# Side-chain swaps in a minibinder for a ChrB C-terminal domain-containing protein

The target is a ChrB C-terminal domain-containing protein from the Terrabacteria group.

Target sequence: MKWVTWENIGVDRMACCWLIKKFIDKEAEFIFIPEGIQEIPDGTKGFDIPGAEFSHRKGQCSFYSLLNHYNFDDSILNRIAQIVDEADTVQEVFLEPVAPGLDYICDGISLISKDDYEALERGFIIYDALYAMIKDSSQ

Starting minibinder sequence: SMTAAELREFHLSLLANNFSAEELRRRLRILEDAGEETDDGDDEAHLLIHSSKRKINRELAAIARRAQ

A model of the two together, with the target as the first chain:
């Protein structure tokens, strides 16, 4: 399936792509369109675009929307959703201390990457590592 | 309150312009007010407000780094 979101991916959109590719659609192909464009090509699924099926809601990042729709029973993914939600929003107090660091690193990935495809490749490594650490600490 | 169409134009203006830190902070306050005035169930408006805030905060951080 082709999945569409806005270009210049950050902490939430990187996490969404990772969730989609690893857990939802192994055949996922990602398309990054200019920010502000809301017209989504026929035969694609949009995420984190205004009016798209899987988008940010007040108080909830797009990763949560995907997680809820696909009804995953995975405590590790639920904790990643909390981390991403805190990283993607302005917080006075973080319940997940890794959240501001994750946001900072994802911004850094964007700075060193030539495009969103390269940024996503690097983001996949970060989210694989995060999943592994949460899994290890929960045993 | 701002409509989704108005919020889209607001977001596009951030992409098209190189605003000063002072102007970016003023725009951030406009978005904070818009968030308070927008119905909680208006997902399109809240995503646009959120996306614009993220873009402003990233640019303010970049300006602060260059001033160091």
């Amino acid at each position: 399936m082709k999945w569409v979101t806005w270009e210049n991916i950050g902490v939430d959109r990187m996490a969404c792509c990772w969730l989609i590719k690893k857990f939802i659609d192994k055949e996922a192909e990602f398309i990054f369109i200019p920010e502000g464009i809301q017209e989504i090509p026929d035969g694609t699924k949009g995420f984190d675009i205004p009016g798209a099926e899987f988008s940010h809601r007040k108080g909830q990042c797009s990763f949560y929307s995907l997680l809820n729709h696909y009804n995953f029973d995975d405590s590790i993914l639920n904790r990643i959703a909390q981390i991403v939600d805190e990283a993607d929003t302005v917080q006075e107090v973080f319940l997940e201390p890794v959240a501001p660091g994750l946001d900072y690193i994802c911004d850094g990935i964007s700075l060193i990457s030539k495009d969103d495809y390269e940024a996503l490749e690097r983001g996949f490594i970060i989210y694989d590592a995060l999943y592994a650490m949460i899994k290890d600490s929960s045993q | 309150s701002m409509t989704a169409a108005e919020l889209r134009e607001f977001h596009l203006s951030l992409l098209a312009n190189n605003f000063s830190a002072e102007e970016l902070r003023r725009r951030l306050r406009i978005l904070e007010d818009a968030g308070e005035e927008t119905d909680d169930g208006d997902d399109e408006a809240h995503l646009l407000i959120h996306s614009s805030k993220r873009k402003i905060n990233r640019e303010l951080a970049a300006i602060a780094r260059r001033a160091q």

All structures and binding outcomes described here are computed predictions, and none has been measured.

1. The swap L48W, in the binder's third helix, is superior by the score to the starting design. Leu48 touches only the target's Pro50, whereas tryptophan keeps that contact and also reaches the target's Trp6, Gly36 and Gln38. The broad indole ring probably covers a surface that leucine leaves open. Although a salt bridge between binder Lys55 and target Glu35 is lost, this variant becomes the running best.

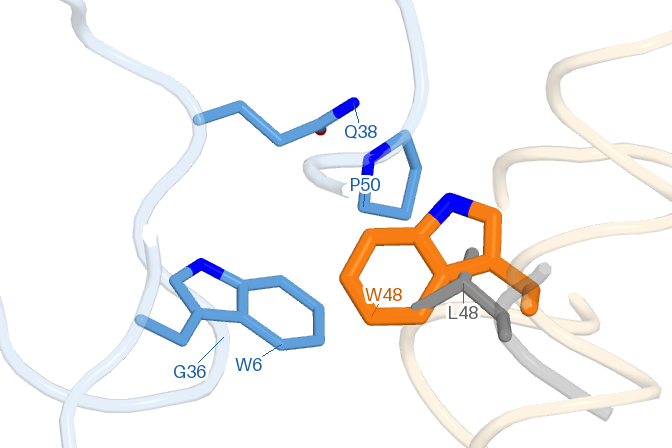
The L48W swap, with the old side chain in gray, the new one in orange, and target Trp6, Gly36, Gln38 and Pro50 in blue. In every panel, a dashed line is a polar contact in that particular model; only those that persist from model to model count as bonds in the text.

2. Farther along the same helix, R58K proves superior by the score to the running best. Arginine and lysine both form salt bridges with Asp103 and Asp107, on a helical part of the target, but lysine also rests against Asp107. Binder Lys55 regains its bridge to target Glu35. The charge is unchanged, so the benefit may come from a better fit of the slimmer side chain at this acidic patch. R58K is carried forward with L48W.

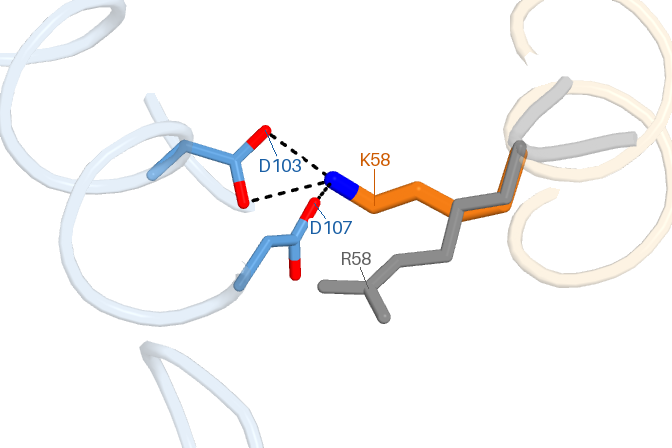
The R58K swap beside target Asp103 and Asp107.

3. S51D, also in the third helix, is inferior by the score. Ser51 only grazes the target's Trp6, and the aspartate that replaces it puts a negative charge near the target's Asp48. Repulsion between the carboxylates plausibly outweighs a hydrogen bond gained from binder His50 to the backbone of target Asp88. Serine is retained.

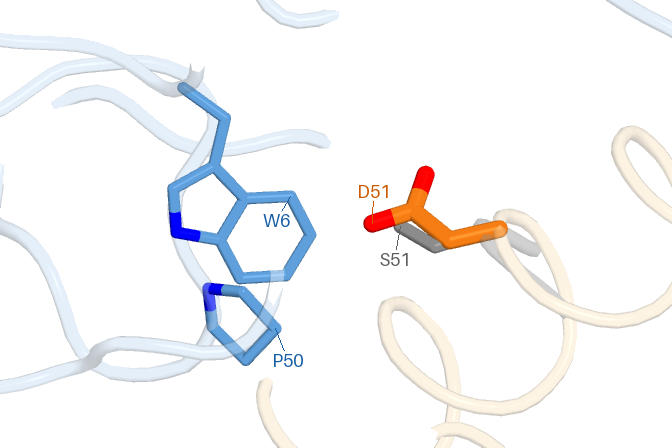
The S51D swap near target Trp6 and Pro50.

4. With R54K, the score is essentially unchanged. From the third helix, Arg54 lies against the target's Asp88, forms salt bridges with Asp88 and Asp103, and donates a hydrogen bond to the backbone of Ala87. Lysine keeps only the packing and salt bridge with Asp88, which suggests that a positive charge beside this aspartate supplies much of what the position contributes. The running best keeps arginine.

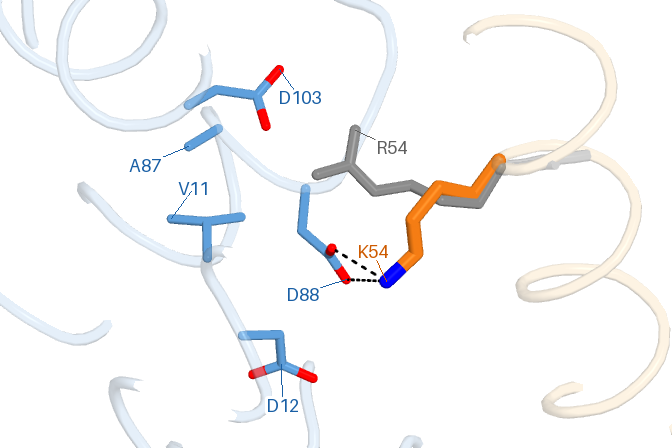
The R54K swap with target Val11, Asp12, Ala87, Asp88 and Asp103.

5. D43A, near the start of the third helix, scores about level with the running best. Asp43 leans on Arg57 in a target loop, while alanine makes only glancing contact with that residue and the neighbouring His56. Binder Arg54 gains a hydrogen bond to the backbone of target Asp88. Either the aspartate contributes little or the new bond offsets its loss. The swap is not adopted.

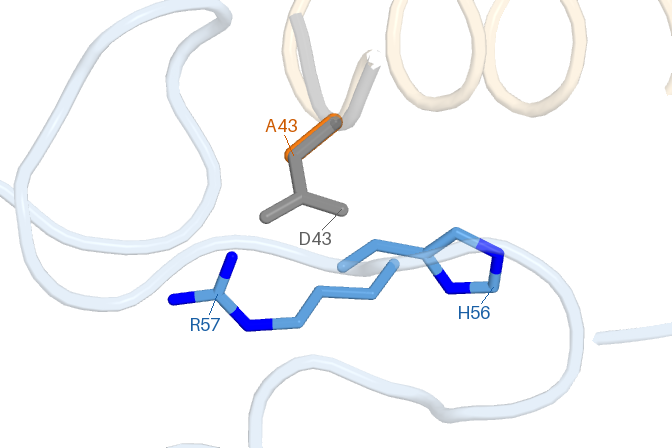
The D43A swap next to target His56 and Arg57.

6. H46W makes no appreciable difference to the score. At this third-helix position, histidine and tryptophan both lie against the target's Lys58, a loop residue distinct from the binder's own Lys58. The larger ring finds no additional partner, which may be why its extra surface brings no advantage. His46 stays.

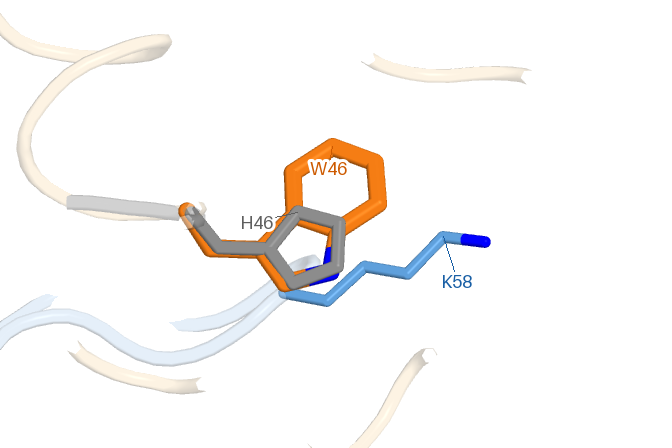
The H46W swap beside target Lys58.

7. W48Y gives a design that is inferior by the score. Tyrosine preserves the contacts with target Trp6, Gln38 and Pro50 and adds a hydrogen bond to Gln38, but it no longer covers Gly36. Elsewhere, binder Leu47 exchanges target Ser55 for Trp6, binder Arg8 bonds to the backbone of target Gly36, and binder Lys55 loses its bridge to target Glu35. The new interactions apparently do not make up for the wider indole face, and Trp48 is kept.

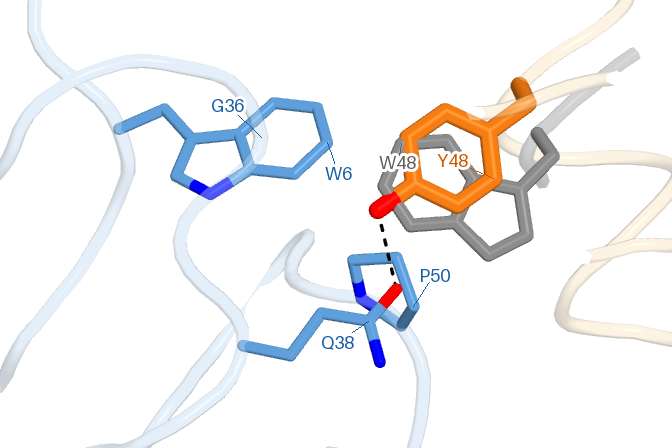
The W48Y swap among target Trp6, Gly36, Gln38 and Pro50.

8. By the score, S51I is inferior to the running best. Isoleucine packs against the target's Trp6, which serine scarcely reaches, and binder Arg8 and His50 gain hydrogen bonds to the target backbone. However, the binder's Leu47, Trp48 and Lys55 lose their respective contacts with target Asp48, Gly36 and Glu35. The branched side chain may crowd its neighbours. Taken with S51D, this suggests a site suited to a small, uncharged residue, and Ser51 remains.

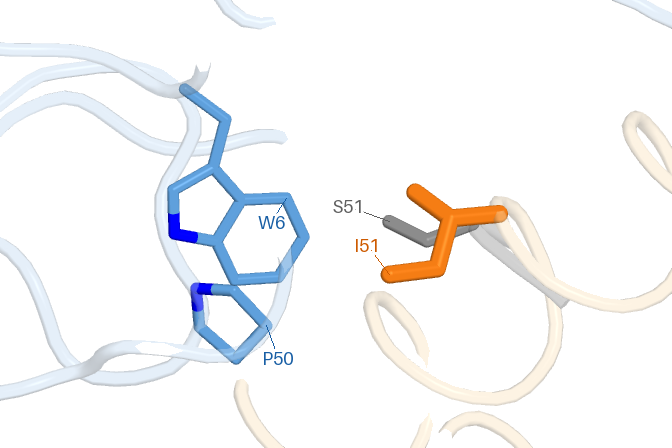
The S51I swap near target Trp6 and Pro50.

9. D43T leaves the score about where it stands. Threonine sits against the target's Arg57 as aspartate does, although it carries no charge. As with alanine, the result implies that a negative charge here is dispensable, even beside an arginine. The running best continues with Asp43.

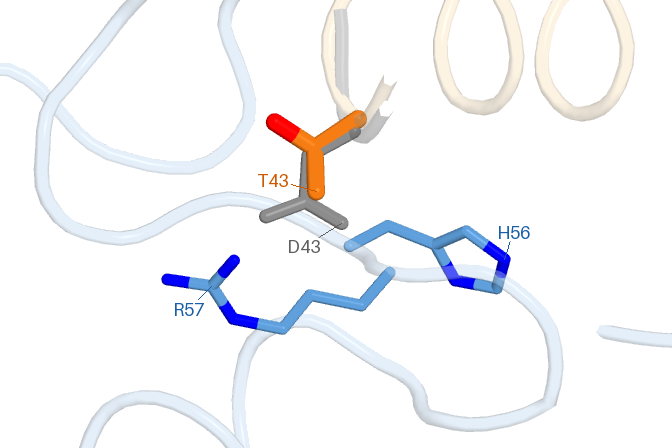
The D43T swap next to target His56 and Arg57.

10. R8W, in the binder's first helix, is far inferior by the score. Arg8 only brushes the target loop bearing Gly36 and Gln38, and tryptophan forms a hydrogen bond to the Gly36 backbone. Binder Glu44 loses its hydrogen bond to target Gln38 and binder Leu47 loses touch with target Ser55, while binder Arg54 gains a bond to the backbone of target Asp88. The bulky ring or the missing charge may unsettle this region, but the contacts do not account for so large a drop. The swap is discarded.

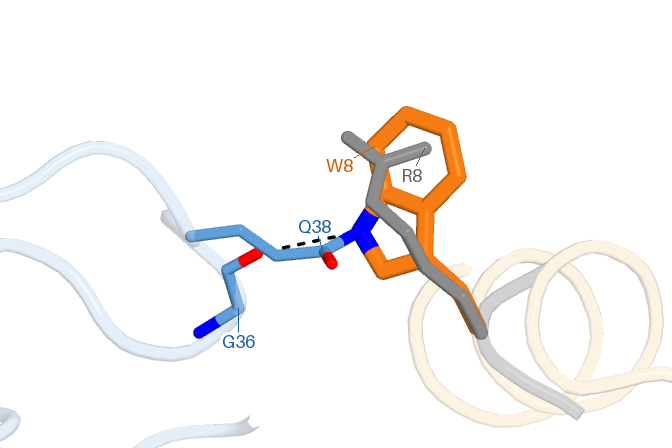
The R8W swap beside target Gly36 and Gln38.

11. L47A, in the third helix, is superior by the score. Leucine touches the target's Asp48, Ile49, Pro50, Ser55 and His56, whereas alanine touches only Pro50 and His56. The contacts alone do not explain the gain. One possibility is that leucine is too bulky for this partly polar surface, and that a methyl group lets the helix sit more comfortably. L47A joins L48W and R58K in the running best.

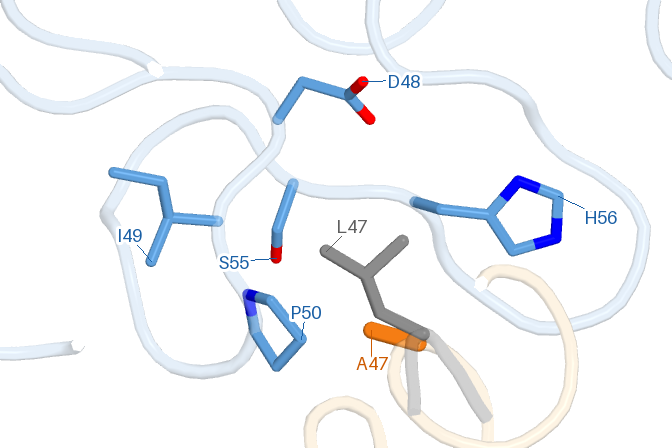
The L47A swap with target Asp48, Ile49, Pro50, Ser55 and His56.

12. H46D turns out inferior by the score to this running best. Like histidine, aspartate lies against the target's Lys58, but the surrounding contacts change. That lysine loses its packing and salt bridge with Asp40 in a binder loop, and instead bonds to the backbone of binder Gly35 and Thr38. Binder Arg54 also loses its hydrogen bond to target Ala87. The added acid seems to disturb an existing charge pair without supplying a replacement, and histidine is retained.

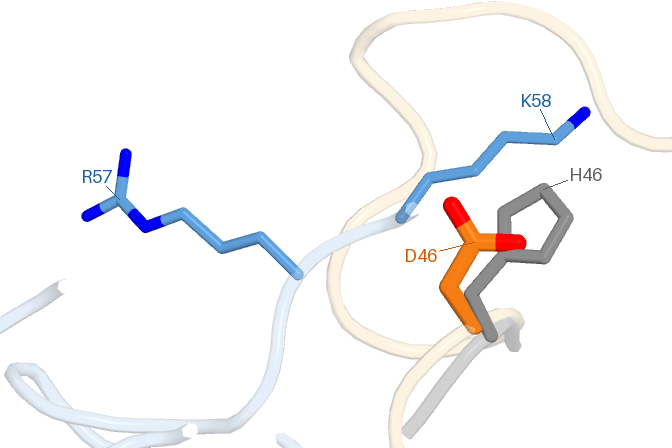
The H46D swap near target Arg57 and Lys58.

13. H46F is on a par with the running best by the score. Phenylalanine takes over histidine's contact with the target's Lys58. Since histidine, tryptophan and phenylalanine all serve and aspartate does less well, the position probably benefits from a ring lying along the lysine's hydrocarbon chain, with little preference among rings. The swap is not carried forward.

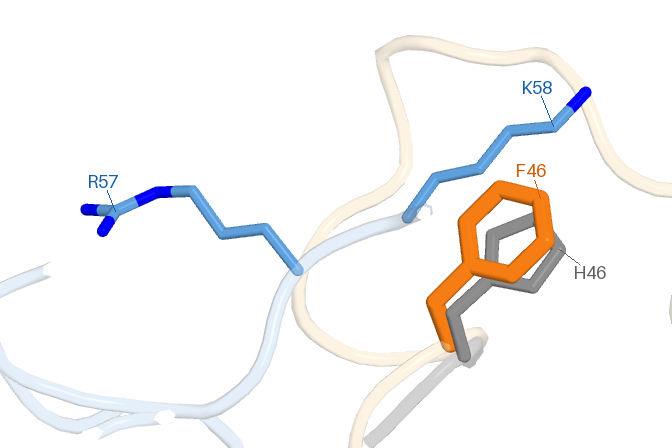
The H46F swap near target Arg57 and Lys58.

14. The score hardly moves with N57D. Asparagine and aspartate are similar in shape, and from the third helix both touch Val90 in a target loop. Binder Arg54 loses its hydrogen bond to the backbone of target Ala87 at no evident cost, in agreement with the R54K trial. Asn57 stays in place.

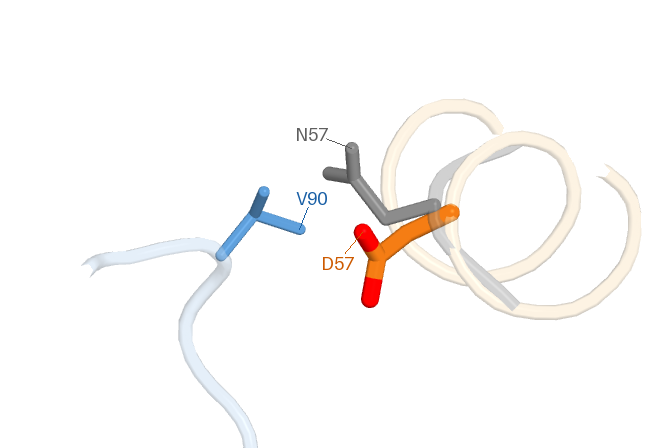
The N57D swap beside target Val90.

15. K55L scores much the same as the running best. Lys55, in the third helix, forms a salt bridge with Glu35 in a target loop, which leucine merely skims. An exposed charge pair often contributes little because water competes for both partners, and that may be the case here. Lysine is kept.

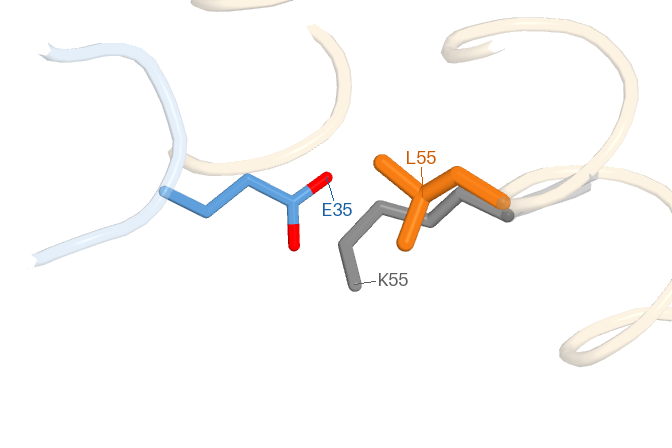
The K55L swap next to target Glu35.

16. K55I is likewise neither superior nor inferior by the score. Isoleucine also gives up the salt bridge and makes only faint contact with the target's Glu35. Agreement between two differently branched hydrophobic residues strengthens the inference that this bridge is dispensable. The running best is unchanged.

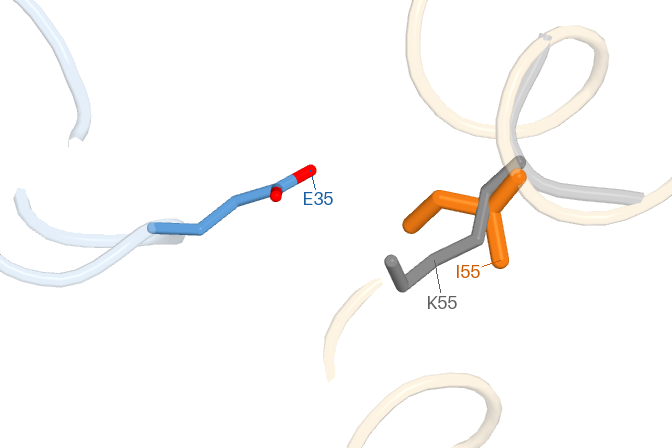
The K55I swap next to target Glu35.

17. R8K yields a score comparable to that of the running best. Lysine forms a hydrogen bond with the target's Gln38, where arginine only lightly touches Gly36 and Gln38. Set against R8W, this suggests that a flexible, positively charged side chain matters more here than any particular hydrogen bond. Arg8 is retained.

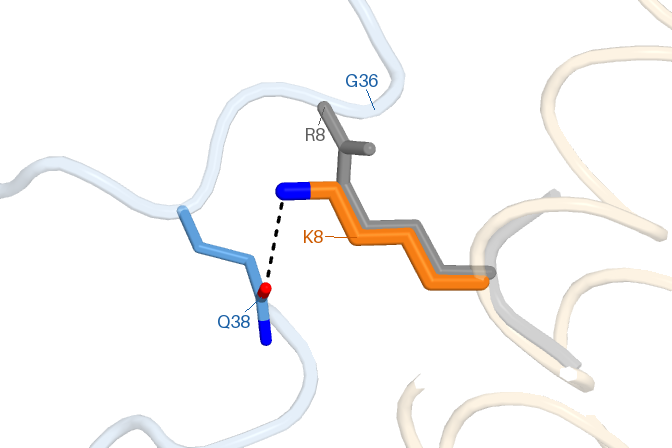
The R8K swap beside target Gly36 and Gln38.

The overall best design is the one from trial 11. It carries L47A, L48W and R58K, is far superior by the score to the starting design, and has a confidently predicted interface.

Final sequence: SMTAAELREFHLSLLANNFSAEELRRRLRILEDAGEETDDGDDEAHAWIHSSKRKINKELAAIARRAQ

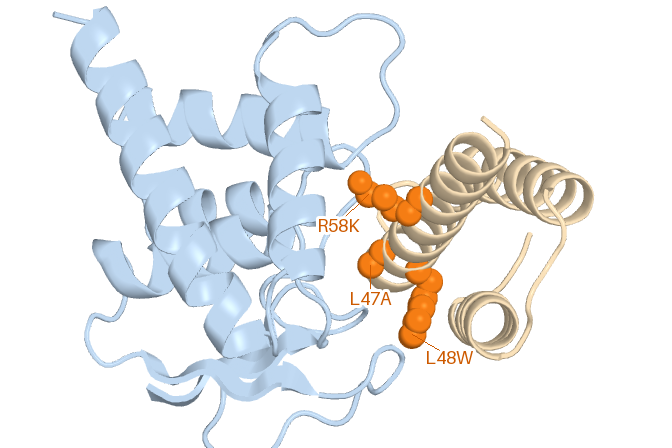
The whole final complex, with the target in pale blue, the binder in pale orange, and the side chains that differ from the start as orange spheres.

Against this target, the predictions favor an interface carried mainly by the binder's third helix. They prefer tryptophan at position 48 to leucine or tyrosine, its ring spanning target Trp6, Gly36, Gln38 and Pro50. Nearby they prefer small residues, with alanine at 47 and serine at 51. Positive side chains face the target's acidic patch: arginine or lysine at 54 meets Asp88, and lysine at 58, preferred to arginine, meets Asp103 and Asp107. At position 46, any of the aromatic rings tried suits target Lys58, which also pairs with binder Asp40.

The modelled interface also includes binder His11 and Leu15 against target Glu35, binder Glu44 against target Gln38, Pro50 and Gly51, and binder His50 against target His56 and Asp88, although no swap tests these positions. Binder positions 43, 55 and 57 tolerate the replacements tried, and position 8 accepts arginine or lysine. The predictions disfavor tryptophan at 8 most strongly, and they also disfavor aspartate at 46 or 51 and isoleucine at 51. Among these variants, added bulk improves predicted binding only at position 48.